Reading a minibinder interface on a Drosophila PH domain

The surface this binder covers is made mostly of loops, with a few adjoining strand residues, on the PH domain of the Drosophila melanogaster PH and SEC7 domain-containing protein. It is rich in lysine and arginine, with aromatic side chains among them. The binder is a helical miniprotein of 89 residues. Structures and effects on binding are all computed, with each mutation judged from a predicted complex, and nothing here is measured.

The target sequence is: VEYKKGYVMRKCCYDSSFKKTPFGKRSWKMFYCTLRDLVLYLHKDEHGFRKSQMSDNLHNAIRIHHALATKANDYTKKQHVFRLQTADQAEYLFQTSDSKELQSWVETINYVCA

The starting binder is: QSEDEAQFEQMSESDARQFFADLINLLANGDYNNAYDLLDFSDSDIRRGRRFIRRKFAQILRAARRGDRRRMRRYVRQLLRAKARLRAQ

The predicted pose of the binder on its target:
Amino acid sequence: VEYKKGYVMRKCCYDSSFKKTPFGKRSWKMFYCTLRDLVLYLHKDEHGFRKSQMSDNLHNAIRIHHALATKANDYTKKQHVFRLQTADQAEYLFQTSDSKELQSWVETINYVCA
Amino acid sequence: QSEDEAQFEQMSESDARQFFADLINLLANGDYNNAYDLLDFSDSDIRRGRRFIRRKFAQILRAARRGDRRRMRRYVRQLLRAKARLRAQ
């Protein structure tokens, strides 16, 4: 089941087990993001999504079972940012195009992982 | 020496090239907020060190235009050391 898709910017903050993402790997990058079943897939662009095989999805995927998405009001460097904290203690920031899309992503993720 | 400074000094050549390409592009476009994020400056770091940080950004961009990789690395190192000092107090 595909719940939502669209372009986002993502920043890695912590890798699994709350290990701080290494210096130099913390930049914001754009992805075409799709939420299907309990997995958030990140593709380089929409073409990569349409062309992708399951192996491409496995390379850039976030499992959201027991995850939590929250608006990142404490992050002031960009507008329309939410934080995703995964069960394995990874942490990401995502930026959406506007506040409507921000709310939609947060609500959809939390609905799916509830 | 902070963990960020140590990781910067230990970067592979490939990772360093990508890091500087990203940094130079952000600075050339005036995208200072993303440059702060790339270097992991907090809001407090920025408030306390903005003048110094902006001066180093300008120096990095000038060094990049001259192809002076040694100076670019030195200025980034100075930024990371300043970040560590700000956080220690």

In the starting model, the binder's D4, F8, M11, F19, L39 and L80 gather around target F23, and binder Q7 hydrogen bonds to that residue's backbone. Binder D37 lies against target W28, Y75 and K77, while binder D40 pairs with target K20 and R26. Each round mutates the best design so far, which we call the template, and is compared with it.

Round 1 combines Y to E at position 36 and D to E at position 37, and our calculations indicate that the pair is about neutral toward complex formation. Both sit in helix 3. Position 36 gives up a marginal touch on target K77. The longer E37 keeps the salt bridge to target K77 and adds one to K11, but loses the hydrogen bond to W28 and the backbone bond to K11. Gains and losses may cancel, and the template stays.

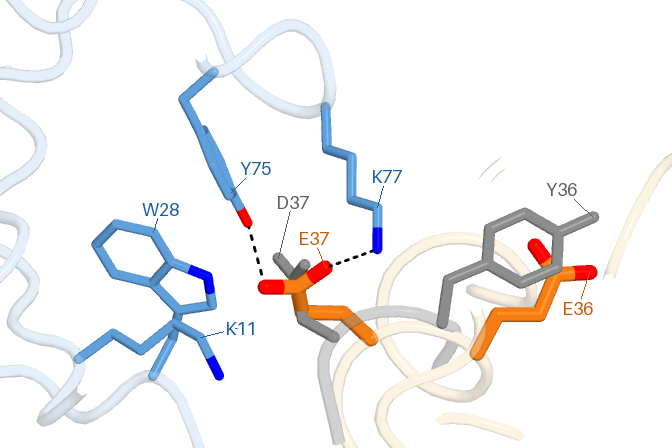
Binder Y to E at position 36 and D to E at position 37, with old side chains gray, new ones orange and target K11, W28, Y75 and K77 blue. Throughout, dashed lines are the polar contacts of just the one model drawn; the text follows the consensus of the predictions, so the two can differ.

Round 2 makes L to F at position 39 and L to I at position 80, under which the interface is predicted to become stronger. These positions, in helices 3 and 5, touch target F23 before and after. An aromatic ring and a differently branched neighbor may fit it more closely, though we cannot divide the credit. Binder M11 leaves F23, and binder D40 loses its salt bridge to target R26. Both mutations enter the template.

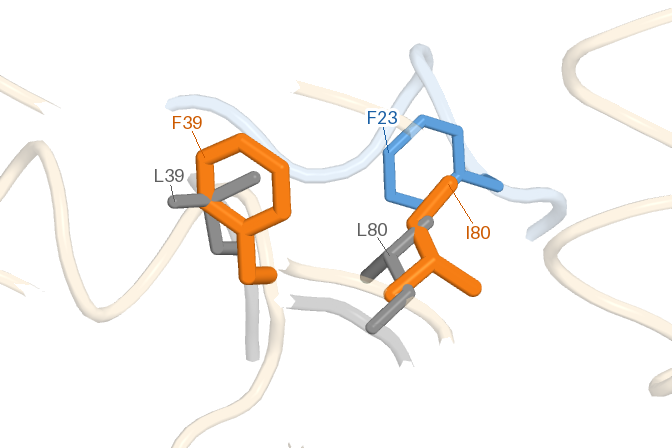
Binder L to F at position 39 and L to I at position 80, with target F23.

In round 3, F to Y at position 19 gives a poorer predicted binder than the template. This helix 2 ring keeps its contact with target F23 and now also reaches G24, while binder D40 gains a salt bridge to target K11. The added contacts do not explain the decline, although a hydroxyl may be costly to bury in this nonpolar cluster. We keep F19.

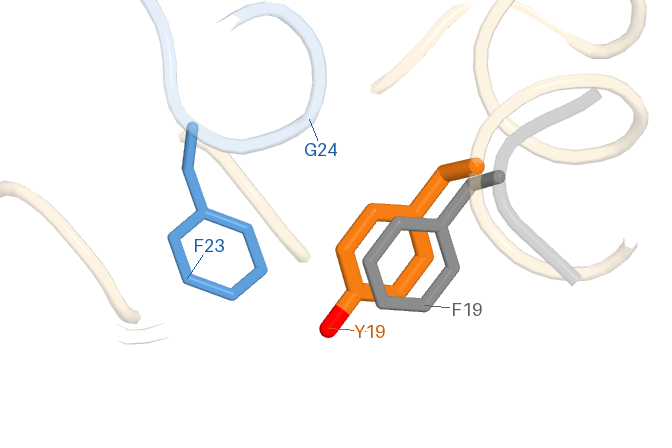
Binder F to Y at position 19, with target F23 and G24.

Round 4 tries D to E at position 22, and the computed affinity roughly equals the template's. The helix 2 aspartate forms a salt bridge with target K29, whereas the glutamate hydrogen bonds to target S27 instead. This looks like an even trade of polar partners, and D22 stays.

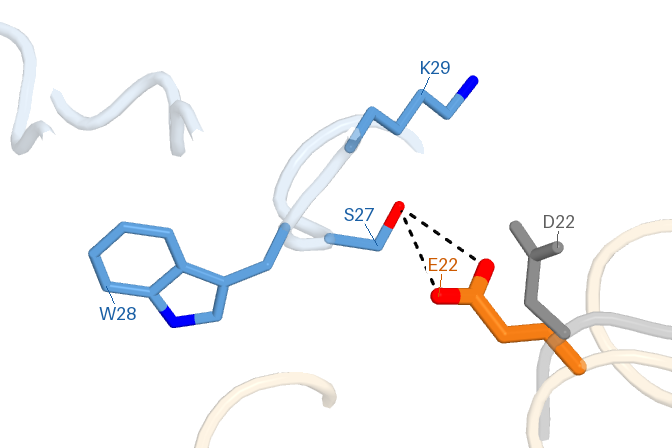
Binder D to E at position 22, with target S27, W28 and K29.

With Q to Y at position 7 in round 5, predicted binding deteriorates sharply. The helix 1 glutamine rests against target P22 and hydrogen bonds to the backbone of F23. With tyrosine, the complex cannot be modelled reliably, so there are no new contacts to interpret. A bulky ring plausibly cannot replace the amide, and the mutation is dropped.

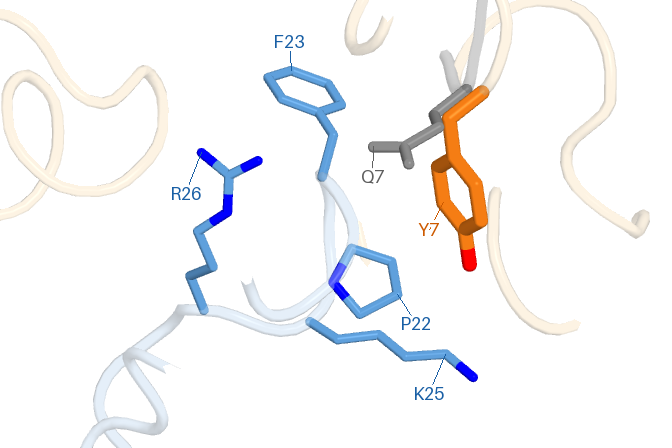
Binder Q to Y at position 7, with target P22, F23, K25 and R26.

Round 6 introduces R to P at position 51, and the modelled association is about as strong as in the template. Neither side chain makes a lasting contact with the target from this spot in helix 4, though binder D40 recovers its salt bridge to target R26. Proline generally strains a helix, so this says little about the binder's own stability. R51 stays.

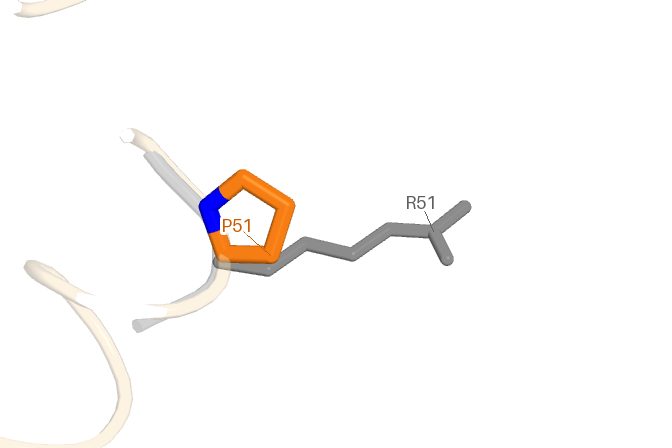
Binder R to P at position 51, with no target residue close enough to draw.

In round 7, our calculations indicate that L to M at position 38 strongly favors complex formation. Both residues lie against target S27 from helix 3. The visible differences are next door: binder Y36 settles against target K77, and binder D37 regains its contact with target W28 and its backbone bond to K11. The flexible, unbranched methionine may let the whole helix seat better. M38 joins the template.

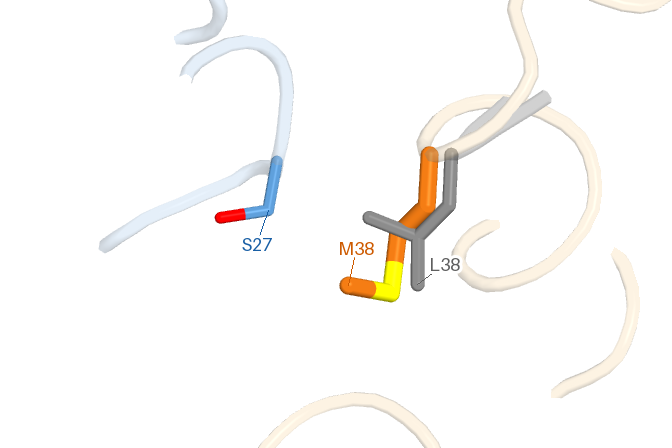
Binder L to M at position 38, with target S27.

Round 8 makes N to D at position 33, under which the interface is expected to become much weaker. In the template, this helix 3 asparagine touches target K77 and hydrogen bonds to its backbone. Aspartate only grazes it, and binder Y36, D43 and I46 lose their hold on K77 too. An acid might seem suited to a lysine, but it lacks the amide's hydrogen bond donor, which is probably what this spot needs. N33 stays.

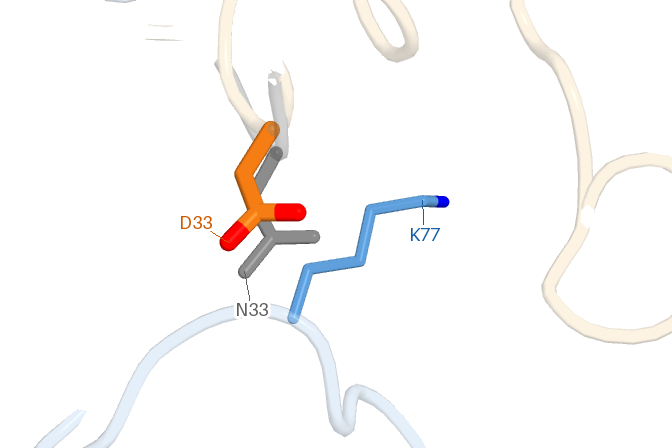
Binder N to D at position 33, with target K77.

In round 9, F to M at position 39 makes a far poorer predicted binder. Methionine still touches target F23, yet along the same helix binder N33 lets go of target K77 and binder N34 leaves target W28. The rigid ring may help hold helix 3 in place. This supports keeping F39, without proving that it caused the gain in round 2.

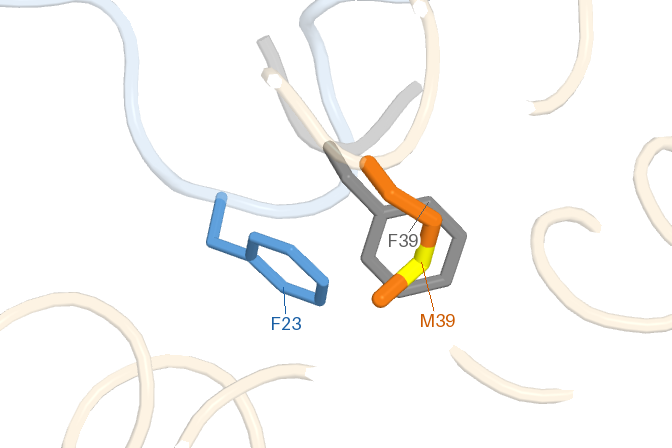
Binder F to M at position 39, with target F23.

Round 10 tries I to Y at position 46, and the computed affinity trails the template's by a wide margin. The helix 4 isoleucine lies against target K77, while tyrosine finds no stable partner on the target. Binder N33 also loses K77, and binder D37 no longer nestles against target Y75. The ring is probably too large for this spot, so I46 remains.

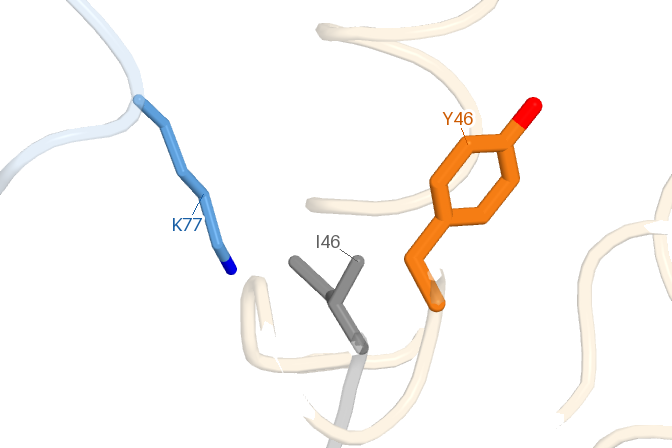
Binder I to Y at position 46, with target K77.

Round 11 pairs A to R at position 6 with N to D at position 33, and predicted binding deteriorates markedly. Position 6, in helix 1, stays clear of the target with either residue. D33 again loses the bond to the backbone of target K77, and binder Y36, D43 and I46 again release that lysine. Round 8 shows that D33 alone can account for this, and neither mutation is kept.

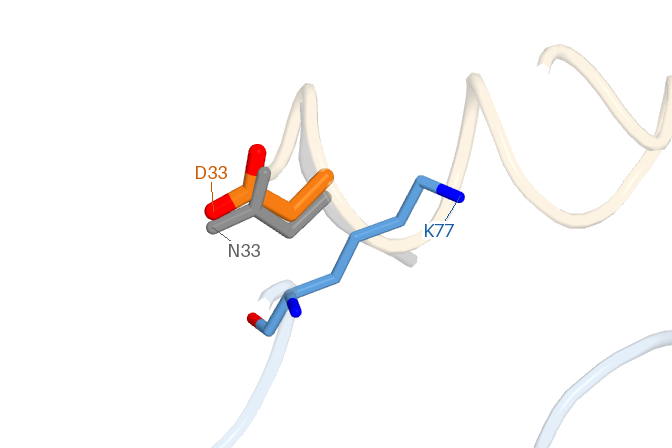
Binder N to D at position 33, with target K77.

With Q to N at position 7 in round 12, the modelled association is far weaker than in the template. The shorter amide only brushes target P22 and F23 and loses the backbone hydrogen bond, while binder D40 loses its salt bridges to target K11 and R26. Taken with the tyrosine result, this suggests that the position needs both the amide and the reach of glutamine. Q7 stays.

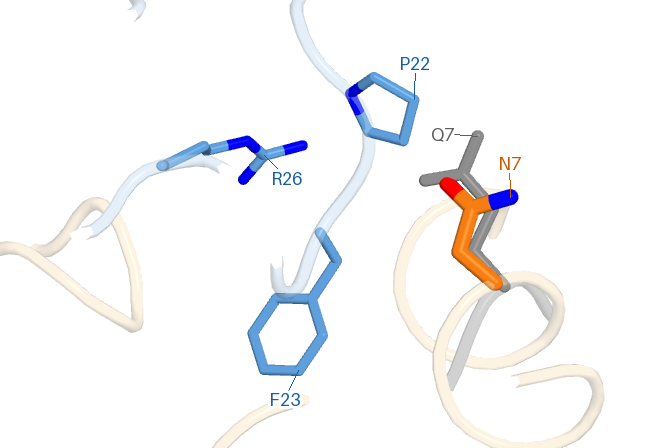
Binder Q to N at position 7, with target P22, F23 and R26.

In round 13, our calculations indicate that D to E at position 45 favors complex formation. Neither acid holds a contact with the target from helix 4. The one change is that binder K83 no longer sits near the like charge of target R26. That relief could help, as could glutamate's greater preference for helices, but the contacts offer no direct explanation. E45 enters the template.

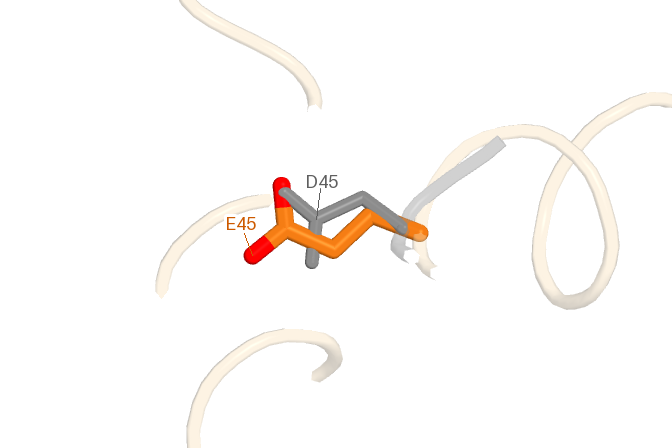
Binder D to E at position 45, with no target residue close enough to draw.

Round 14 combines Q to M at position 1 with D to E at position 22, under which the predicted interface becomes neither stronger nor weaker. The binder's first residue stays off the target either way. This time E22 keeps the salt bridge to target K29 and adds a hydrogen bond to S27, with no evident benefit. The template is unchanged.

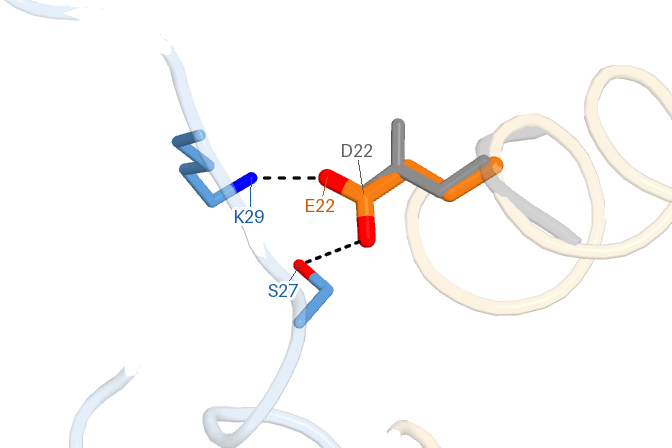
Binder D to E at position 22, with target S27 and K29.

Round 15 makes D to E at position 22 alone, giving a predicted binder equivalent to the template. Glutamate again reaches both target K29 and S27, where aspartate reaches only K29. Either acid seems to serve, and the comparison with round 14 suggests that M1 contributes little. D22 stays.

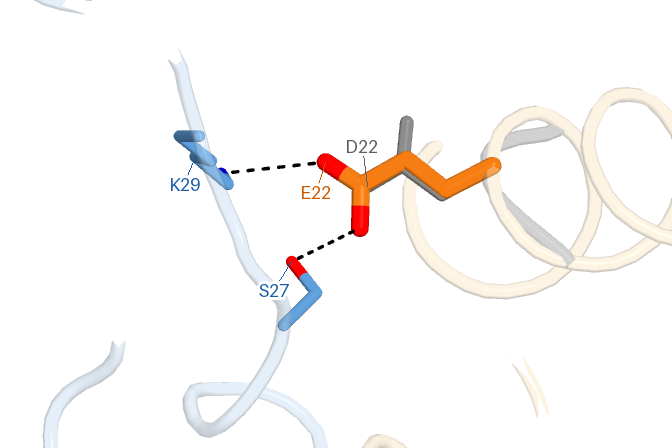
Binder D to E at position 22 as a single mutation, with target S27 and K29.

For N to Q at position 34 in round 16, the computed affinity falls far below the template's. The helix 3 asparagine leans on target W28 and hydrogen bonds to K78. Glutamine touches both but loses the bond, and binder I46 comes away from target K77. The extra methylene probably carries the amide past its partner, so we keep N34.

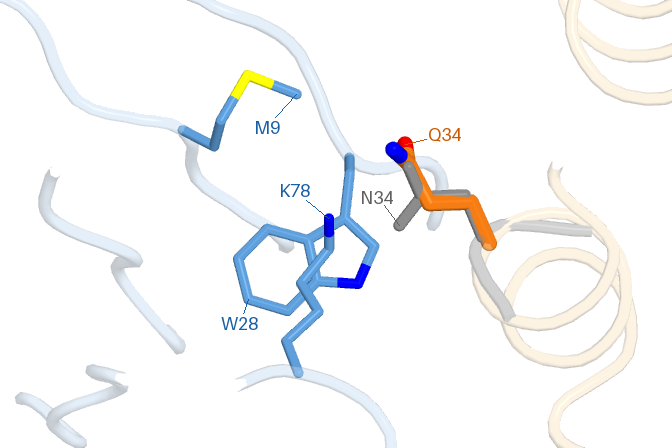
Binder N to Q at position 34, with target M9, W28 and K78.

With D to W at position 4 in round 17, predicted binding deteriorates greatly. The helix 1 aspartate touches target F23 and forms a salt bridge with R26. Tryptophan contacts both but cannot pair with the charge, and binder Y36 slips off target K77. Added bulk appears to be a poor exchange for the salt bridge, and D4 remains.

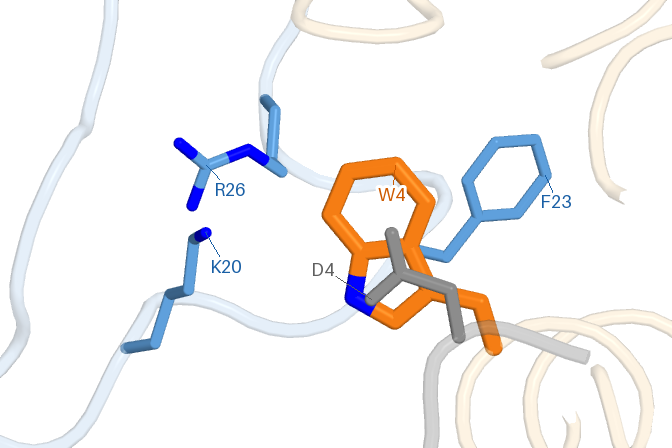
Binder D to W at position 4, with target K20, F23 and R26.

Round 18 tries F to Y at position 41, and the modelled association is much weaker than in the template. This loop residue, between helices 3 and 4, hydrogen bonds to target K77 through its own backbone in both versions. The contacts leave the loss unexplained, though the hydroxyl might disturb the binder's internal packing. F41 stays.

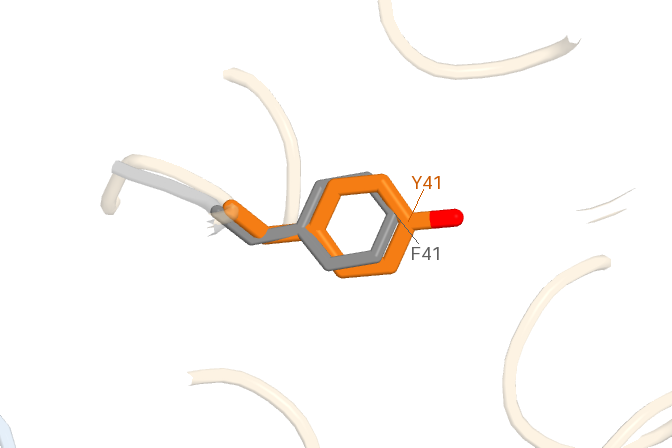
Binder F to Y at position 41, with no target residue close enough to draw.

In round 19, our calculations indicate that D to Y at position 15 strongly disfavors complex formation. The helix 2 aspartate forms a salt bridge with target K25, which tyrosine merely skims. Binder M11 returns to target F23, apparently without making up for the lost charge pair. The mutation is dropped.

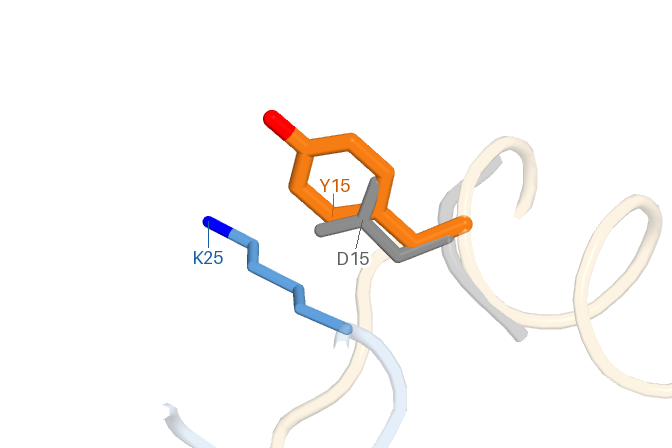
Binder D to Y at position 15, with target K25.

The best design is the template from round 13, carrying M38, F39, E45 and I80. Its interface is modelled with confidence, and it is predicted to bind far better than the starting design.

Its sequence is: QSEDEAQFEQMSESDARQFFADLINLLANGDYNNAYDMFDFSDSEIRRGRRFIRRKFAQILRAARRGDRRRMRRYVRQLIRAKARLRAQ

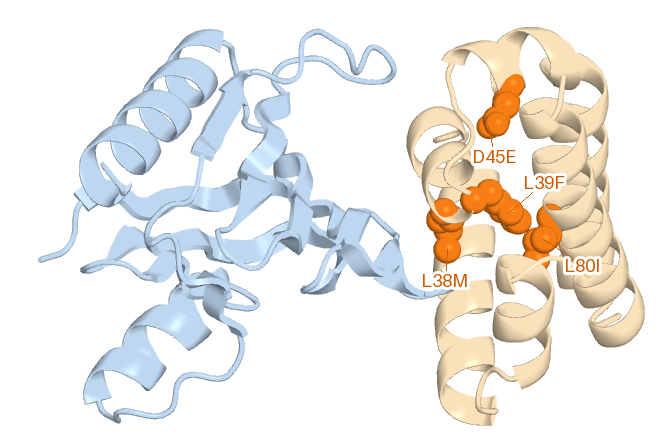
The whole final complex, with the target pale blue, the binder pale orange and the side chains that differ from the start as orange spheres.

The predictions favor a binder that holds this target around F23 and K77. Target F23 wants a nonpolar surround, supplied by binder F8, F19, F39 and I80, with binder Q7 reaching its backbone. Along helix 3, the models prefer methionine at 38 against target S27 and asparagines at 33 and 34 for hydrogen bonds to target K77 and K78. Binder Y36, D37, D43, I46 and the backbone of F41 complete the hold on target K77, with D37 also engaging W28 and Y75.

The target's basic residues are best met by well-placed acids: binder D4 for R26, D15 for K25, either acid at 22 for K29, and D40 for K11, K20 and R26. Glutamate is also favored at binder position 45, apparently indirectly. The predictions argue against an acid at 33, a change of amide length at 7 or 34, methionine at 39, bulky aromatics at 4, 7, 15 or 46, and a hydroxyl on the rings at 19 or 41.